# Side-chain chemistry at an antibody interface with an archaeal peptidase

This site on the peptidase S1 domain-containing protein of *Thermococcus chitonophagus* mixes exposed backbone, charged side chains and tyrosine rings. A binder must cover the nonpolar surface while replacing the hydrogen bonds that the polar groups made with water.

Target sequence: MIGKRYSAEQPIGGRVYKVGRTTGETYGSIINKCVTLVVEYRKEEQLKYGYPPVAYFYCQMEANYYAADGDSGAPVFYSYRNVAAELYGIHVGVTKTGSSIYSPIDGIEKDLRITLDITGG

Starting antibody Fv: VH: EVQLVQSGPEVKKPGASIKVSCRASGYTSDVYNITWVRQAPGQGLEWMGWISFYSGATNSAQKFQGRVTMTTDTSTSTAYMEVRSLRSDDTAVYYCARQDSGPLPEGLKEYWGQGTLVTVSS VL: DIVMTQSPLSLPVTLGQPASISCRSSRGSLYINSPVGYNWFQQRPGQSPRRLIHNASNRDSGVPDRFSGSGSRTDFTLKISRVEAEDVGVYYCMQSQDVPYTFGQGTKVEIK

All structures and outcomes here were computed rather than measured, and would need testing at the bench. Residues are numbered sequentially along each chain, and each trial was compared with the parent, the best design up to that point.

## The light-chain loops and heavy-chain CDR-H3

In trial 1, asparagine in place of light-chain Ser96 scored about level with the parent and was not kept. Serine had only grazed the target, whereas the longer amide hydrogen-bonded to target Tyr66. That bond alone brought no evident gain.

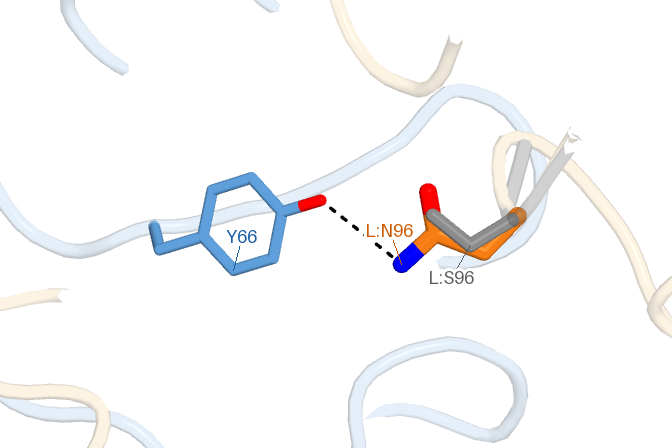
Asparagine in place of light-chain Ser96 near target Tyr66, with the old side chain gray, the new one orange and the target residue blue. Dashes in these pictures mark polar contacts in a single prediction; the discussion ignores those that don't recur across predictions.

Trial 2 combined lysines in place of heavy-chain Ser101 and Gly102, threonine in place of heavy-chain Leu104 and phenylalanine in place of light-chain Tyr31, and scored far below the parent. Ser101 and Leu104 had formed backbone hydrogen bonds with target Tyr27 and Asn64, respectively, while Tyr31 lay against target Val39 and Gly93. The variant could not be placed reliably on the target and was dropped. Disturbed CDR-H3 backbone pairing was one possible cause.

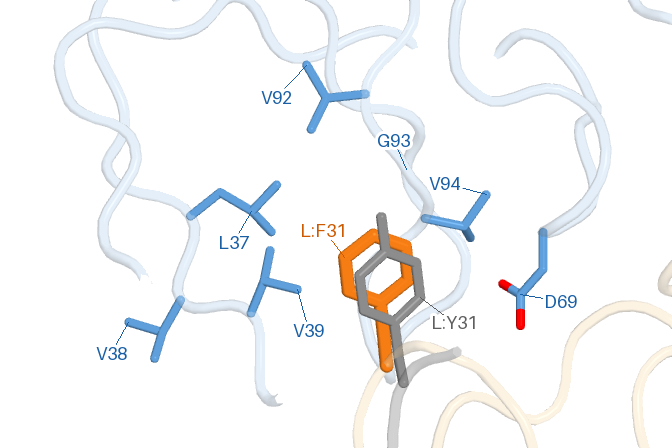
Phenylalanine in place of light-chain Tyr31, with target Val39, Gly93 and Val94.

With isoleucine in place of light-chain Tyr31 and phenalylanine in place of light-chain Gln97, trial 3 roughly tied with the parent, which was retained. Both new residues only brushed the target. Packing on target Val39, Gly93 and Asp69 fell away, as did the backbone bond from Gln97 to target Gly70. The contacts did not explain why these losses were tolerated.

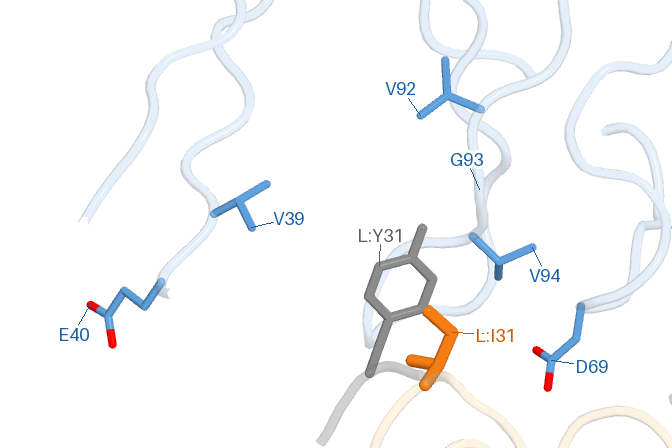
Isoleucine in place of light-chain Tyr31, with target Val39, Asp69 and Val94.

## Around target Arg21 and Glu25

Glycine in place of heavy-chain Asn33 and asparagine in place of light-chain Asp98 put trial 4 far below the parent. Asn33 had hydrogen-bonded to the backbone of target Thr23 and Glu25, and Asp98 had formed a salt bridge with target Arg21. Removing the amide and the charge plausibly cost those interactions, but no dependable complex was predicted. Both mutations were discarded.

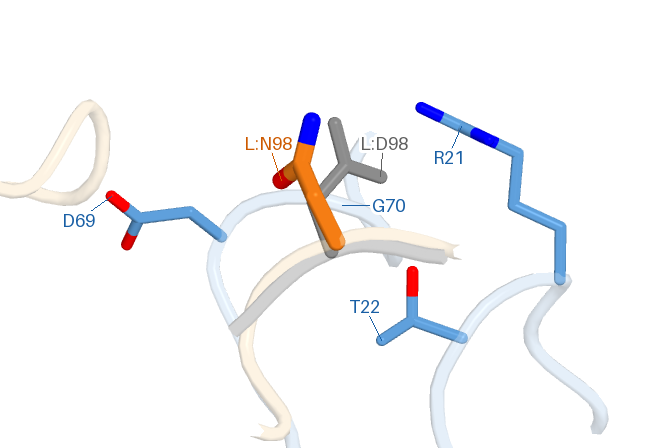
Asparagine in place of light-chain Asp98, overlaid on the parent's pose near target Arg21 and Thr22.

Trial 5, with arginine in place of heavy-chain Val31 and phenylalanine in place of heavy-chain Tyr54, scored above the parent and replaced it. Like valine, arginine lay against target Tyr17 and Tyr27, but its charged tip added a salt bridge to target Glu25 and a hydrogen bond to target Ser79. Phe54 rested on target Arg81 and Val83, whereas tyrosine had made no lasting contact. Either mutation, or both, could have outweighed the loss of a salt bridge between heavy-chain Asp30 and target Arg15.

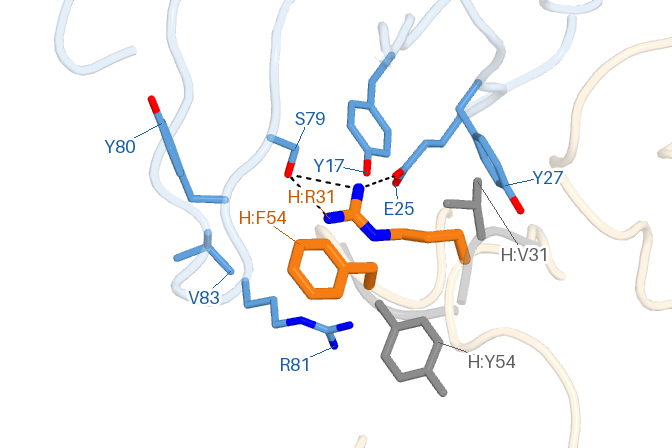
Arginine in place of heavy-chain Val31 and phenylalanine in place of heavy-chain Tyr54, with target Tyr17, Glu25, Ser79 and Arg81.

## Around target Tyr66 and Asp69

Trial 6 put lysine in place of heavy-chain Asn33, phenylalanine in place of heavy-chain Gly102, tyrosine in place of heavy-chain Leu104 and lysine in place of light-chain Leu30. It scored far below the parent and was dropped. Lys33 lacked asparagine's bonds to the target backbone, and Tyr104 lost hold of target Asn64 and Tyr66. Phe102 met target Tyr27 and Lys30 hydrogen-bonded to target Ser72, but these gains apparently could not compensate.

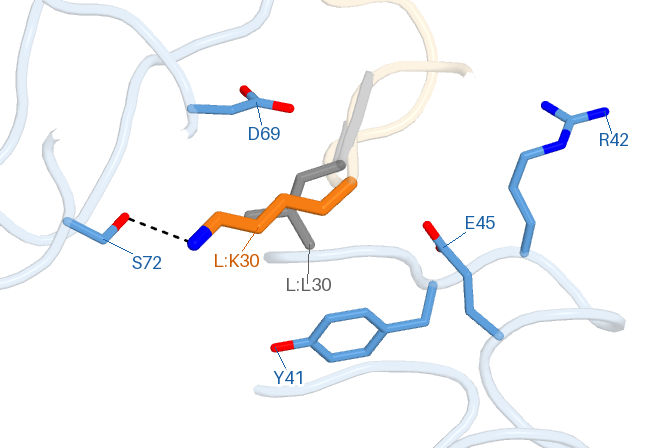
Lysine in place of light-chain Leu30, with target Glu45, Asp69 and Ser72.

In trial 7, aspartate in place of light-chain Ser96 and proline in place of light-chain Gln97 scored far below the parent and were rejected. Gln97 had hydrogen-bonded to the backbone of target Asp69 and Gly70, but no reliable structure emerged for comparison. Since trial 3 had tolerated phenylalanine there, proline's constrained backbone, or a new negative charge near target Asp69, seemed likelier causes than the loss of glutamine itself.

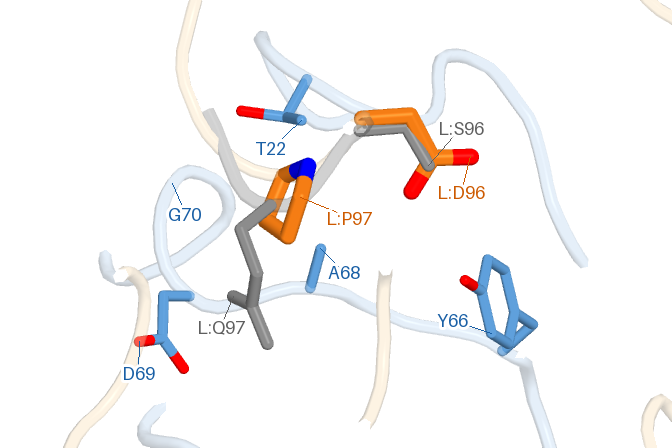
Aspartate in place of light-chain Ser96 and proline in place of light-chain Gln97, overlaid on the parent's pose near target Tyr66, Asp69 and Gly70.

Trial 8 put arginine in place of both heavy-chain Gln99 and light-chain Leu30, valine in place of light-chain Ala56 and asparagine in place of light-chain Ser96. It scored above the parent, and all were carried forward. Where leucine had merely rested against target Glu45, Arg30 formed a salt bridge, while also bonding to target Ser72 and keeping the backbone bond to target Asp69. Arg99 lay against target Tyr66, which glutamine had only grazed, and bonded to the backbone of target Thr23. Val56 made no persistent contact, and Asn96 repeated the bond that had been neutral in trial 1. The arginines were therefore the likelier contributors, although neither was tested alone.

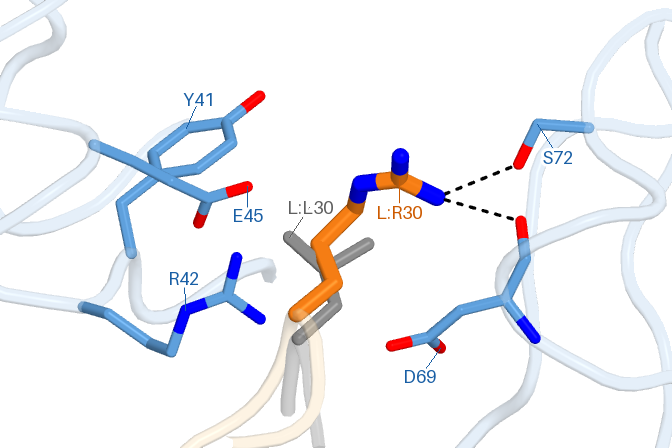
Arginine in place of light-chain Leu30, with target Arg42, Glu45, Asp69 and Ser72.

## The segment from target Val19 to Thr22

Phenylalanine in place of heavy-chain Ala57 and isoleucine in place of light-chain Val99 left trial 9 about even with the parent, and neither was kept. The ring lay against target Val19, which alanine had scarcely reached, while isoleucine covered target Arg21 and Thr22 as valine had. Extra nonpolar bulk seemed to be accommodated without benefit.

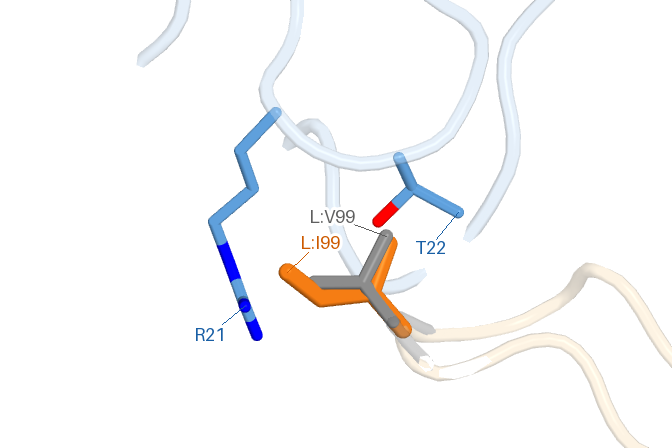
Isoleucine in place of light-chain Val99, with target Arg21 and Thr22.

## Heavy-chain CDR-H3 and light-chain CDR-L1

In trial 10, phenylalanine in place of heavy-chain Leu104 scored above the parent and was adopted. It preserved the backbone bond to target Asn64 and the contact with target Tyr66, while trading packing on target Asn64 and Tyr65 for target Gly98. A flat ring may have fitted this surface better than branched leucine. The similar tyrosine had lost contact in trial 6, perhaps because of its hydroxyl or the accompanying mutations.

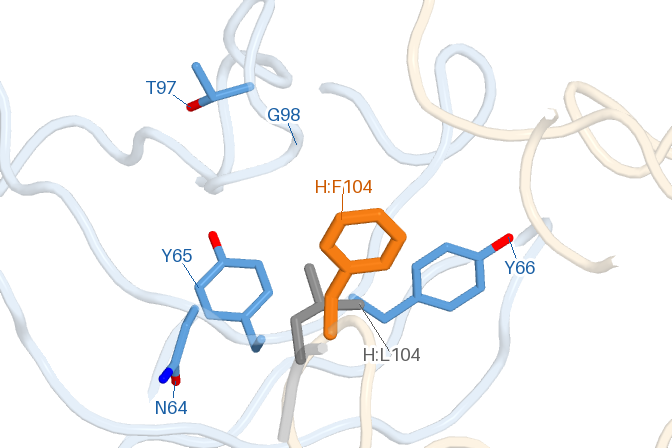
Phenylalanine in place of heavy-chain Leu104, with target Asn64, Tyr66 and Gly98.

Trial 11 paired lysine in place of heavy-chain Arg99 with aspartate in place of heavy-chain Leu108 and scored below the parent, which stayed. Both original side chains had leaned on target Tyr66, and neither replacement held a steady contact. Uncovering that ring was the probable cost, though the share of each mutation was unresolved.

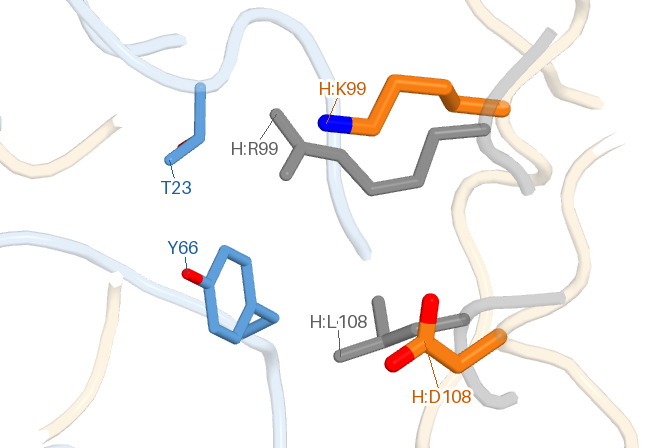
Lysine in place of heavy-chain Arg99 and aspartate in place of heavy-chain Leu108, with target Thr23 and Tyr66.

Arginine in place of light-chain Tyr31, in trial 12, scored much like the parent and was not adopted. Tyrosine had covered target Val39 and Val94 and bonded to the latter's backbone. Arginine instead bonded to the backbone of target Val38 and lay along target Thr95 and Lys96, apparently an even exchange.

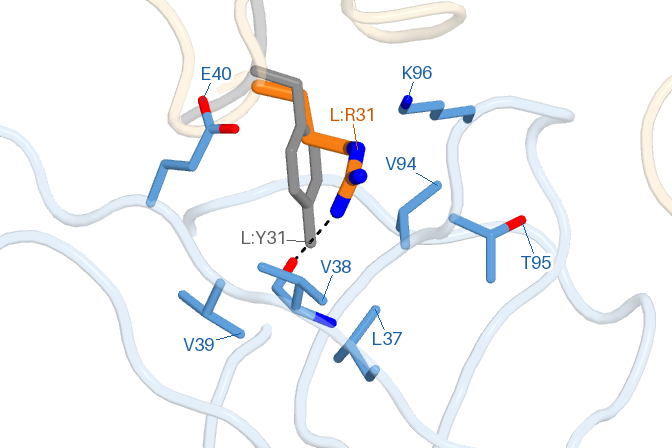
Arginine in place of light-chain Tyr31, with target Val38, Val39, Val94 and Lys96.

Trial 13 put prolines in place of heavy-chain Ser101, heavy-chain Phe104 and light-chain Arg30, with lysine in place of light-chain Pro35. It scored far below the parent and was discarded. Pro101 kept the backbone bond to target Tyr27, but Pro104 lost the one to target Asn64, and Pro30 gave up the bonds to target Glu45, Asp69 and Ser72. Lys35 no longer covered target Lys96 through Gly98. Proline's short reach and missing backbone NH may both have contributed.

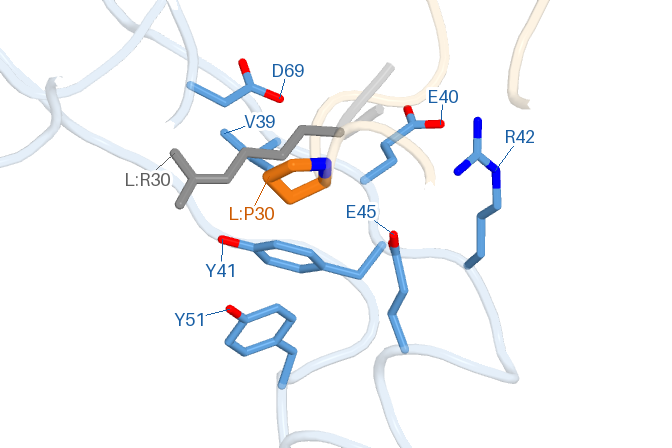
Proline in place of light-chain Arg30, with target Arg42, Glu45 and Asp69.

In trial 14, alanine in place of light-chain Gly28 scored on a par with the parent and was not kept. Both residues only skimmed target Arg42, so the added methyl group seemed to have little to engage.

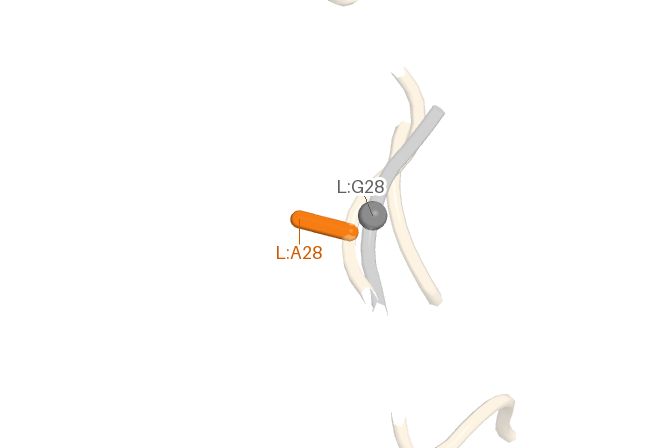
Alanine in place of light-chain Gly28, with no target residue near enough to be drawn.

## The whole interface

The best design was that of trial 10, which scored far above the start and had a confidently predicted interface. Its new residues were heavy-chain Arg31, Phe54, Arg99 and Phe104, and light-chain Arg30, Val56 and Asn96.

Final sequence: VH: EVQLVQSGPEVKKPGASIKVSCRASGYTSDRYNITWVRQAPGQGLEWMGWISFFSGATNSAQKFQGRVTMTTDTSTSTAYMEVRSLRSDDTAVYYCARRDSGPFPEGLKEYWGQGTLVTVSS VL: DIVMTQSPLSLPVTLGQPASISCRSSRGSRYINSPVGYNWFQQRPGQSPRRLIHNVSNRDSGVPDRFSGSGSRTDFTLKISRVEAEDVGVYYCMQNQDVPYTFGQGTKVEIK

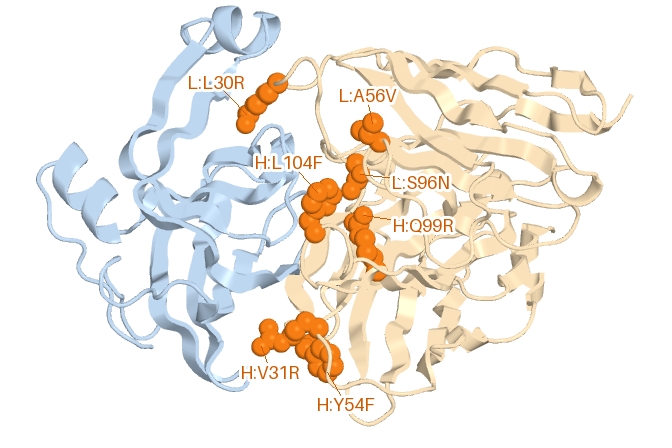
The final complex, with the target pale blue, the binder pale orange and the side chains changed from the start as orange spheres.

The predictions favored long, positive side chains facing the target's glutamates: heavy-chain Arg31 at target Glu25 and light-chain Arg30 at target Glu45, although each arrived with other mutations. Around target Tyr66 they favored side chains able to cover the ring, namely heavy-chain Arg99, Phe104 and Leu108, with Phe104 the only gain isolated by a single mutation.

They also favored preserving the polar anchors: heavy-chain Asn33 on the target backbone, light-chain Asp98 at target Arg21, and the CDR-H3 backbone against target Tyr27 and Asn64. Heavy-chain Trp50 and light-chain Tyr101, never varied, supplied aromatic packing and hydrogen bonds at target Thr22, while light-chain positions 28, 31 and 99 tolerated change. The predictions disfavored combinations that removed the anchors, put proline at backbone-bonding positions, or brought aspartate close to target Tyr66.